# Mutating a minibinder against a transglycosylase SLT domain-containing protein

The target is a transglycosylase SLT domain-containing protein from Pseudomonadota.

Target sequence: MMDISGLIAACAPFVAGSTMMSIIHVESGGNPYAIGVNTKHRANSVSSHYSAVMEANRLIGNGANIDMGLMQINVKTMKNLGLTVEQVFDPCTNIYAGATVLTRNYYNASRKYVSEQEALLAAISAYNTGNYRNGFKNGYVGKVVNRSMKYR

Starting binder sequence: SEEEKKRLLKELKRKQSVFYKQMVKEFKEIDGGTEEEVKDFKKILDKVYKIMVKRIRRGQGPLPI

Co-folded model of the target and the binder:
Amino acid sequence: MMDISGLIAACAPFVAGSTMMSIIHVESGGNPYAIGVNTKHRANSVSSHYSAVMEANRLIGNGANIDMGLMQINVKTMKNLGLTVEQVFDPCTNIYAGATVLTRNYYNASRKYVSEQEALLAAISAYNTGNYRNGFKNGYVGKVVNRSMKYR
Amino acid sequence: SEEEKKRLLKELKRKQSVFYKQMVKEFKEIDGGTEEEVKDFKKILDKVYKIMVKRIRRGQGPLPI
Repeated sequence: MMDISGLIAACAPFVAGSTMMSIIHVESGGNPYAIGVNTKHRANSVSSHYSAVMEANRLIGNGANIDMGLMQINVKTMKNLGLTVEQVFDPCTNIYAGATVLTRNYYNASRKYVSEQEALLAAISAYNTGNYRNGFKNGYVGKVVNRSMKYR
Repeated sequence: SEEEKKRLLKELKRKQSVFYKQMVKEFKEIDGGTEEEVKDFKKILDKVYKIMVKRIRRGQGPLPI
């Protein structure tokens, strides 16, 4: 049984555990092999690191835009961070990558929004949608904030 | 403490008005939101605000970074 809370503490201590747990839950339900497809392609069911890597590579090779693992790391984010598909499906690396993206979003939002809370909410919106508004509009921010009431 | 909750709720209400005005402005100007879409967007922002109020009343405080 994977201890996601422990992995967050070890691999991404620079983001609060409850915030990370909430995002992971909303993104993948805690499934380290989750593959989301943002294009017309269909993903085969996978249940191991090996099969997840094989399937993700197949989809990417066919031109799919996909999200991978616990924090649903997008293929473009993977490339921007210099990671391989194998690395993205490593739970620790996935958590670290997602926390890095969230932290980057937070710093950028802090230049625009005065309070830490508001910059964080905008950063969560951008994590999902790439902008500060659409993650509110599509319900993502609400889901994350609501889920956060389960932790602590 | 009840005093801490009151302080947090007052701060949240003050900050909400500034933040949400900025978010609504950007939604109109950057994302091209129509007046009907803006009305719906404001309802969504209010819903998130209500969840944040609920967190404070439960003693959880603001969502941590």

Every structure and binding outcome described here is predicted by computer rather than measured.

## Glutamate 26 to leucine, leucine 63 to phenylalanine

Q: With the starting binder as the baseline, what follows from changing its glutamate 26 to leucine and leucine 63 to phenylalanine?

A: The pair is predicted to be strongly deleterious. In the baseline, Glu26 in the first helix forms salt bridges with target Lys112 and Arg133 and a hydrogen bond with target Tyr113, none of which leucine's side chain can make. Leu63, in the binder's terminal loop, rests against target Leu120. The candidate cannot be placed reliably, and neither mutation can be blamed alone.

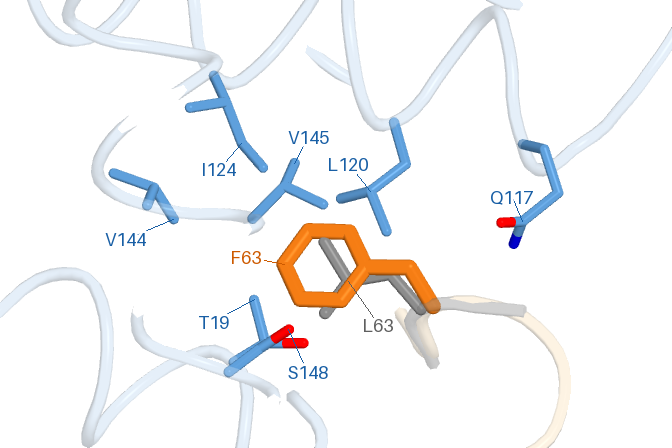
Leucine 63 to phenylalanine, with the old side chain gray, the new one orange, and target residues including Gln117 and Leu120 blue. The close-ups each come from a single predicted structure, whose polar contacts are dashed; a bond that most other predictions lack is treated as absent in the text.

## Glutamine 16 to isoleucine, phenylalanine 19 to lysine

Q: What if the binder's first helix changes glutamine 16 to isoleucine and phenylalanine 19 to lysine?

A: This is predicted to be strongly deleterious, leaving no dependable binding arrangement. Gln16 only grazes target Glu118, whereas Phe19 nestles against target Tyr113, Glu118 and Phe136. A charge beside those aromatic rings may be costly, though its effect is not isolated.

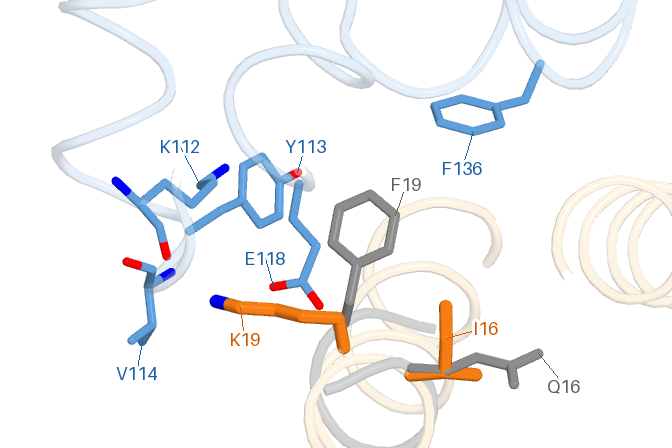
Glutamine 16 to isoleucine and phenylalanine 19 to lysine, overlaid on the baseline pose near target Tyr113, Glu118 and Phe136.

## Aspartate 31 to tyrosine

Q: How does the binder respond to changing aspartate 31 to tyrosine?

A: The mutation is predicted to be strongly deleterious. Asp31, in the first helix, forms a salt bridge with target Arg133. Uncharged, bulky tyrosine cannot replace that pairing, which may explain why the candidate's placement becomes uncertain.

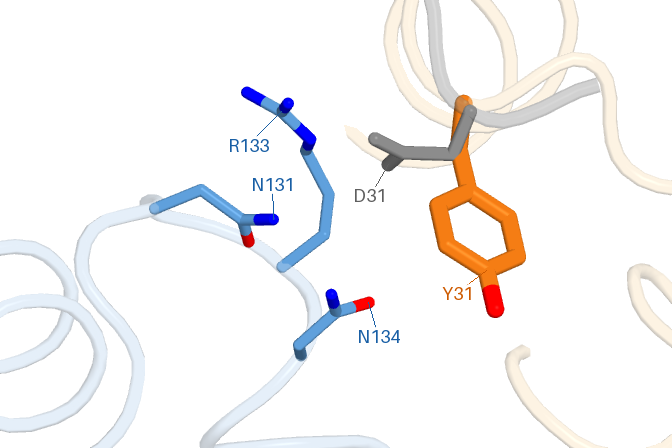
Aspartate 31 to tyrosine, overlaid on the baseline pose near target Asn131, Arg133 and Asn134.

## Glutamate 26 to leucine, isoleucine 44 to valine

Q: What about combining glutamate 26 to leucine with isoleucine 44 to valine?

A: The combination is predicted to be strongly deleterious, and no trustworthy complex emerges. It removes the charge of binder Glu26 and shortens Ile44, which lies against target Phe136 and Lys137 from the second helix. The charge loss is the likelier cause, but valine may contribute.

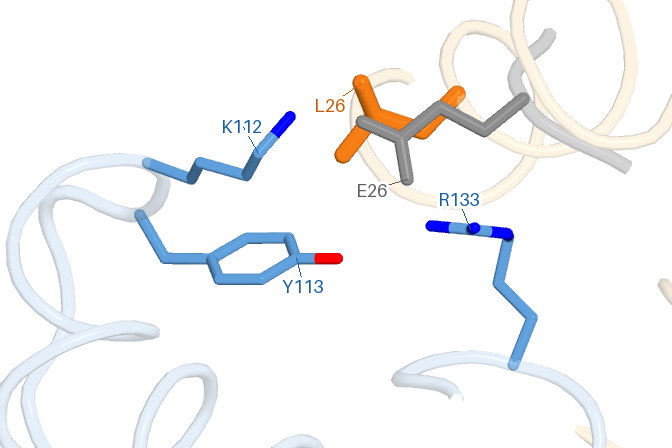
Glutamate 26 to leucine beside target Lys112, Tyr113 and Arg133.

## Phenylalanine 19 to lysine, leucine 63 to glutamine

Q: How does a candidate fare with phenylalanine 19 to lysine and leucine 63 to glutamine?

A: Together they are predicted to be strongly deleterious. Both put polar groups where the baseline has hydrophobic contacts, at target Phe136 and Leu120 respectively. Either could be responsible, and the model is too uncertain to show new contacts.

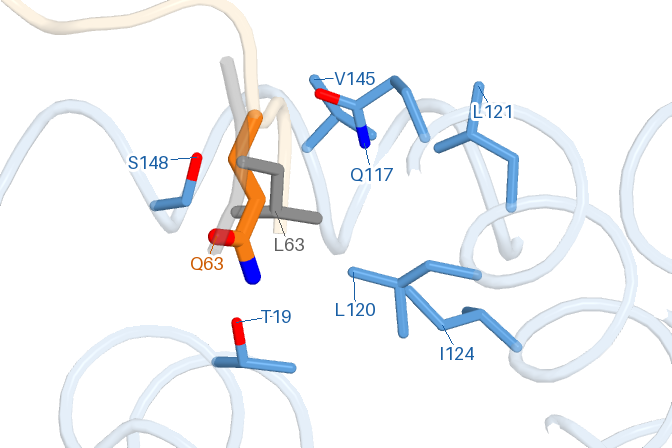
Leucine 63 to glutamine, overlaid on the baseline pose near target Gln117, Leu120 and Ile124.

## Aspartate 31 to tryptophan, leucine 63 to histidine

Q: What happens on changing the binder's aspartate 31 to tryptophan and leucine 63 to histidine?

A: The effect is predicted to be strongly deleterious, with no convincing fit to the target. Tryptophan cannot keep the salt bridge to target Arg133, and histidine brings a polar ring toward target Leu120. Their separate costs are unknown.

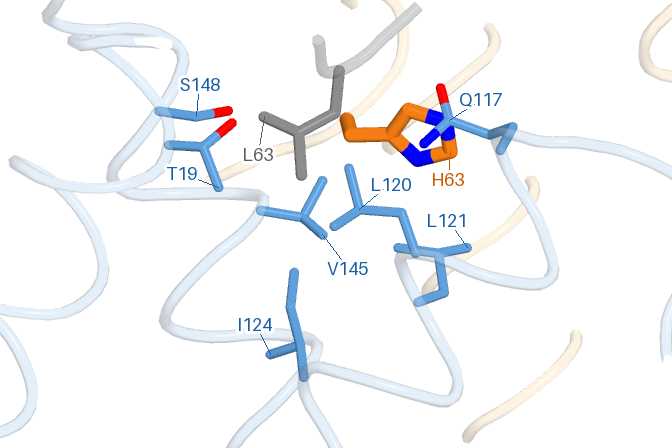
Leucine 63 to histidine, overlaid on the baseline pose near target Gln117, Leu120 and Ile124.

## Glutamate 26 to isoleucine

Q: What does changing the binder's glutamate 26 to isoleucine do on its own?

A: Alone, it is predicted to be strongly deleterious. As in the candidates with leucine here, the binder has no reliable placement. This suggests that the site beside target Lys112, Tyr113 and Arg133 needs glutamate's charge and hydrogen bonding.

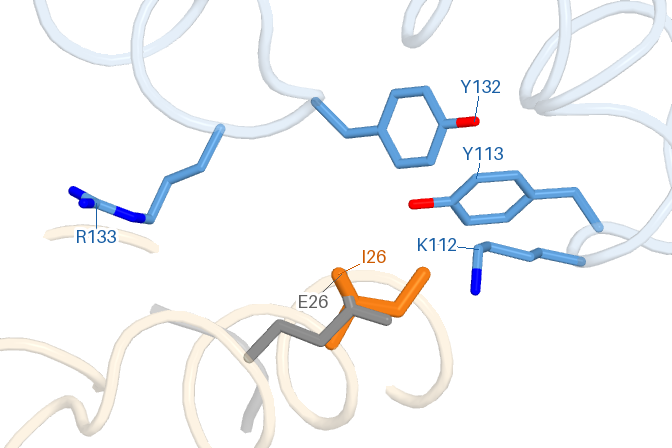
Glutamate 26 to isoleucine beside target Lys112, Tyr113 and Arg133.

## Glutamine 60 to leucine

Q: In the binder's terminal loop, what is the effect of changing glutamine 60 to leucine?

A: It is predicted to be beneficial, and this candidate becomes the baseline. Gln60 touches target Met149 and hydrogen bonds to the target backbone at Met149 and Tyr151. Leu60 instead leans on target Met149 and Arg152, while binder Arg58 also loses its hydrogen bond to the Met149 backbone. Nonpolar contact with methionine may be worth more here than bonds that compete with water.

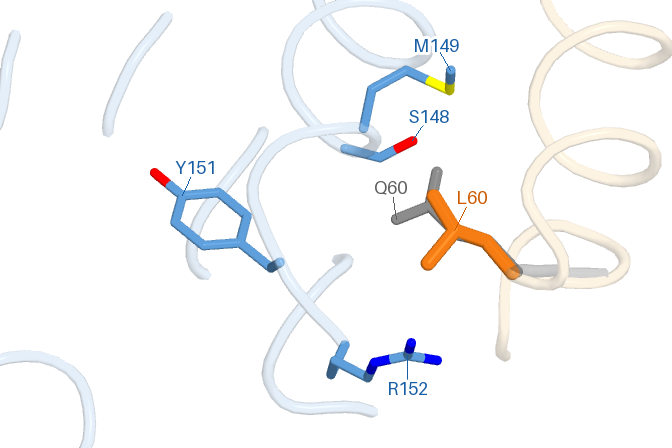
Glutamine 60 to leucine beside target Met149, Tyr151 and Arg152.

## Leucine 63 to glutamate

Q: Further along that loop, what comes of changing leucine 63 to glutamate?

A: The change is predicted to be strongly deleterious. Leu63 contacts target Leu120, and its backbone hydrogen bonds to target Gln117. Glu63 trades both for a hydrogen bond to target Ser18, and binder Ile65 loses its backbone bond to target Ala16. A charge seems to unsettle the loop on this hydrophobic patch.

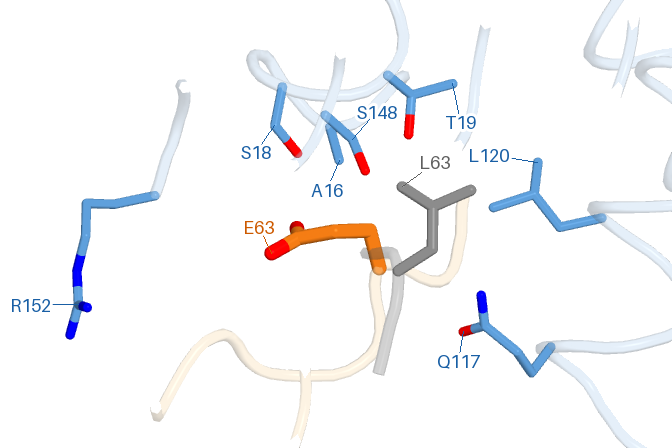
Leucine 63 to glutamate among target Ala16, Ser18, Gln117 and Leu120.

## Phenylalanine 19 to leucine

Q: How does changing phenylalanine 19 to leucine affect the binder?

A: It is predicted to be strongly deleterious. Leu19 still meets target Tyr113 and Glu118, adding a backbone hydrogen bond to the latter, but no longer reaches target Phe136. Binder Met23 also loses touch with target Arg133. Hydrophobicity alone appears insufficient without the ring's reach and shape.

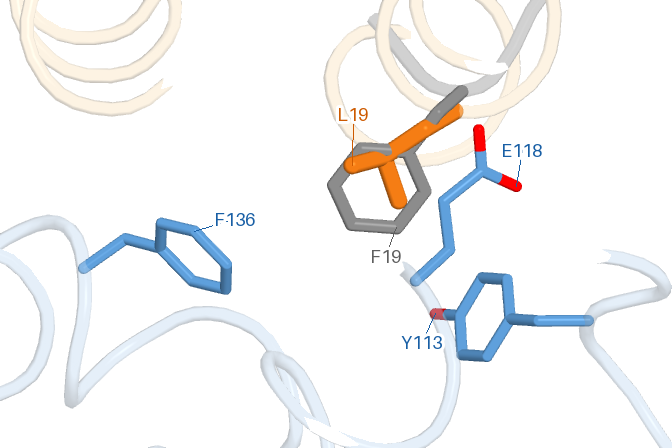
Phenylalanine 19 to leucine beside target Tyr113, Glu118 and Phe136.

## Aspartate 31 to proline

Q: What if the binder changes aspartate 31 to proline?

A: This mutation is predicted to be deleterious. The salt bridge to target Arg133 disappears, and Pro31 makes no lasting contact. Binder Glu26 and Phe41 also lose their packing against that arginine. New contacts, including those from binder Tyr49 to target Glu118 and Leu121, apparently do not compensate.

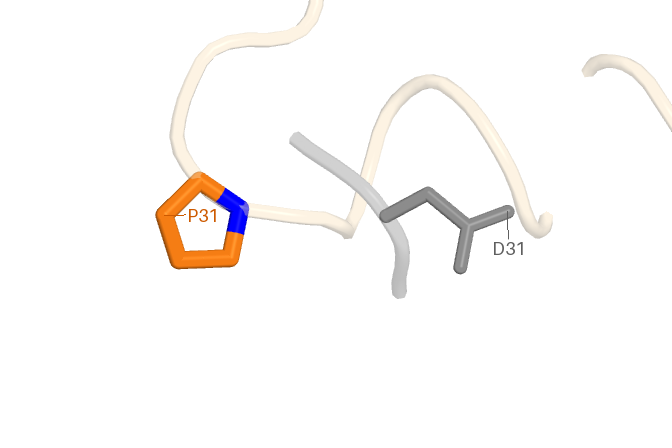
Aspartate 31 to proline, with the baseline binder overlaid on the new pose and no target residue near enough to draw.

## Isoleucine 44 to methionine

Q: In the binder's second helix, what results from changing isoleucine 44 to methionine?

A: Methionine is predicted to be beneficial and joins Leu60 in the baseline. Ile44 touches target Phe136 and Lys137, while Met44 keeps only Lys137. Elsewhere, binder Gln22 gains a hydrogen bond to the backbone of target Lys112, and binder Ile51 gains contact with target Gly142. The flexible, unbranched side chain may let the helices settle better, but its own contacts do not explain the gain.

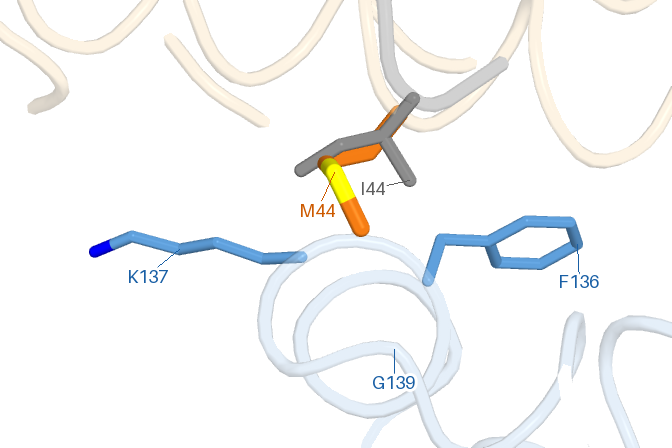
Isoleucine 44 to methionine beside target Phe136, Lys137 and Gly139.

## Glutamine 16 to tyrosine, proline 64 to lysine

Q: How does a candidate do with glutamine 16 to tyrosine and proline 64 to lysine?

A: The pair is predicted to be strongly beneficial, and both enter the baseline. Tyr16 lies against target Glu118, which glutamine only brushed. Lys64 gives up proline's contact with target Ala16 but keeps the backbone hydrogen bond to target Thr19. Binder Glu26 also gains packing against target Tyr113 and Arg133. The broad ring may seat the first helix better, although the credit cannot be divided between the mutations.

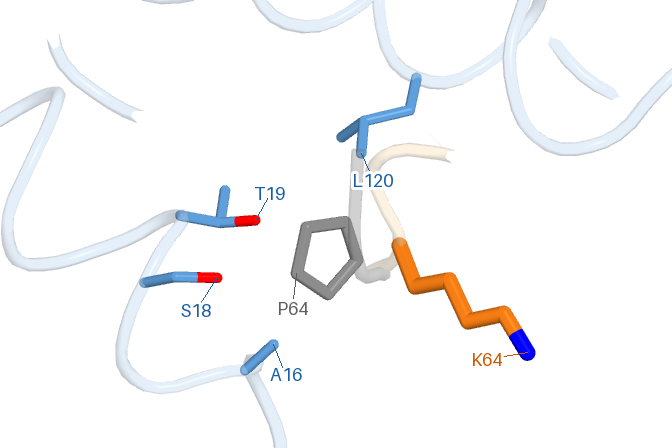
Proline 64 to lysine near target Ala16, Ser18 and Thr19.

## Glutamate 26 to tyrosine

Q: What follows from changing the binder's glutamate 26 to tyrosine?

A: The substitution is predicted to be strongly deleterious. The salt bridges to target Lys112 and Arg133 vanish, Tyr26 finds no stable partner, and the binder shifts position. As with leucine and isoleucine, the missing negative charge is a plausible cause.

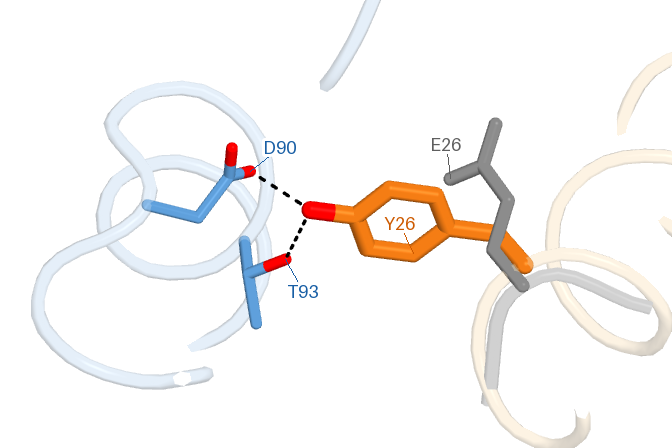
Glutamate 26 to tyrosine, with the baseline binder overlaid on the new pose and target Asp90 and Thr93 drawn.

## Isoleucine 51 to leucine, arginine 58 to lysine

Q: What happens when the binder's second helix changes isoleucine 51 to leucine and arginine 58 to lysine?

A: The result is predicted to be neutral, so the baseline stays. Leu51 keeps the contacts with target Gly142, Val145 and Asn146 and adds target Met149, which Lys58 touches as arginine did. These similar side chains seem to do much the same job.

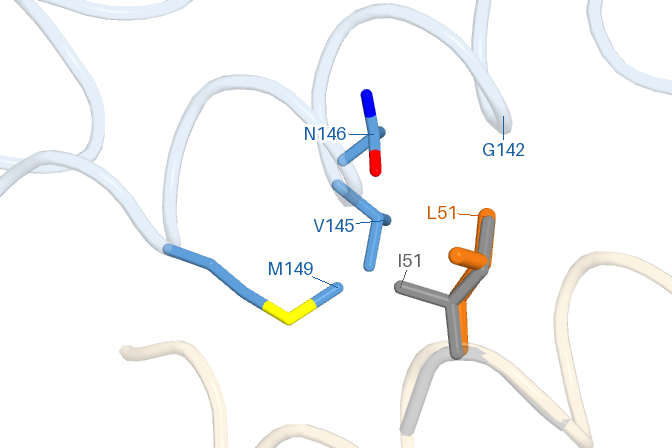
Isoleucine 51 to leucine among target Gly142, Val145, Asn146 and Met149.

## Glutamine 22 to phenylalanine

Q: In the binder's first helix, what does changing glutamine 22 to phenylalanine do?

A: It is predicted to be neutral and is not kept. Gln22 hydrogen bonds to the backbone of target Lys112 and rests on target Tyr113, while Phe22 merely skims that tyrosine. Glutamine's contacts therefore appear dispensable.

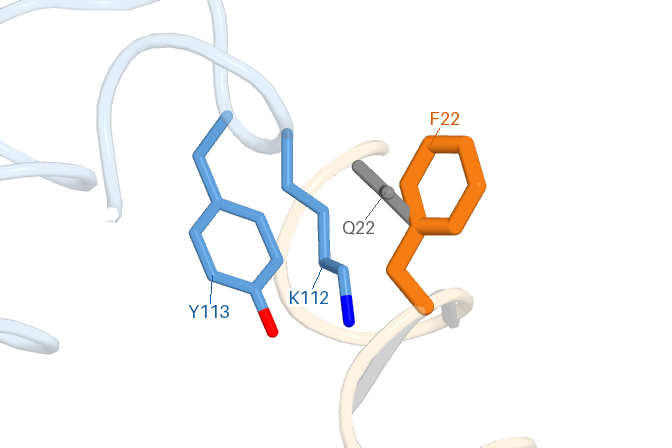
Glutamine 22 to phenylalanine beside target Lys112 and Tyr113.

## Phenylalanine 41 to glutamine

Q: How does the binder fare on changing phenylalanine 41 to glutamine?

A: The mutation is predicted to be strongly deleterious, leaving its placement unresolved. Phe41, in the second helix, lies against target Arg133 and Lys137. Its ring probably covers their long side chains in a way that smaller, polar glutamine cannot.

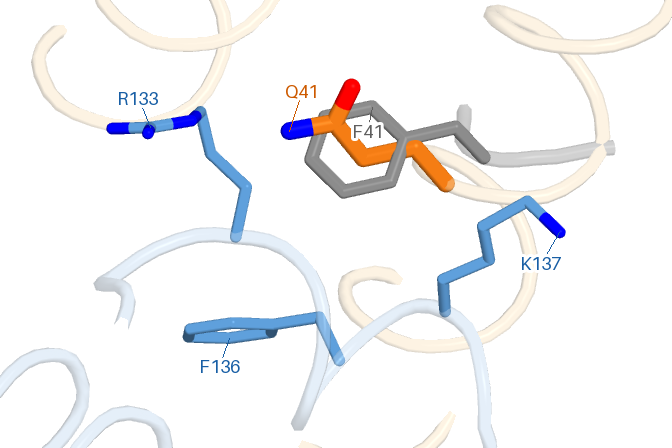
Phenylalanine 41 to glutamine, overlaid on the baseline pose near target Arg133, Phe136 and Lys137.

## The final design and what the predictions favor

The best design carries glutamine 16 to tyrosine, isoleucine 44 to methionine, glutamine 60 to leucine and proline 64 to lysine. Together these are predicted to be strongly beneficial relative to the start, with a confidently modelled interface.

Final binder sequence: SEEEKKRLLKELKRKYSVFYKQMVKEFKEIDGGTEEEVKDFKKMLDKVYKIMVKRIRRGLGPLKI

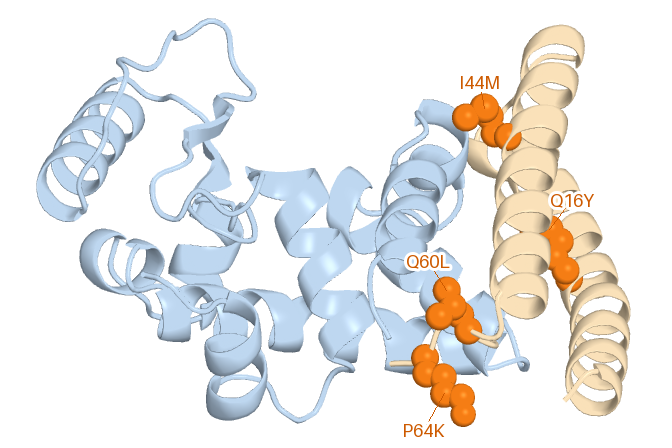
The final complex, with the target pale blue, the binder pale orange and the mutated side chains as orange spheres.

The predictions favor acidic side chains at binder positions 26 and 31, both facing target Arg133, with Glu26 also reaching target Lys112. They favor phenylalanine at binder position 19, against target Tyr113 and Phe136, and at position 41, against target Arg133 and Lys137. In the binder's loop, they favor leucines at 60 and 63, covering target Met149 and Leu120.

Binder Met44 and the pairing of Tyr16 with Lys64 are also favored, while position 22 tolerates phenylalanine and positions 51 and 58 accept a conservative pair of changes. The predictions argue against removing either acidic group, replacing either phenylalanine with a smaller or polar residue, or placing a negative charge at binder position 63.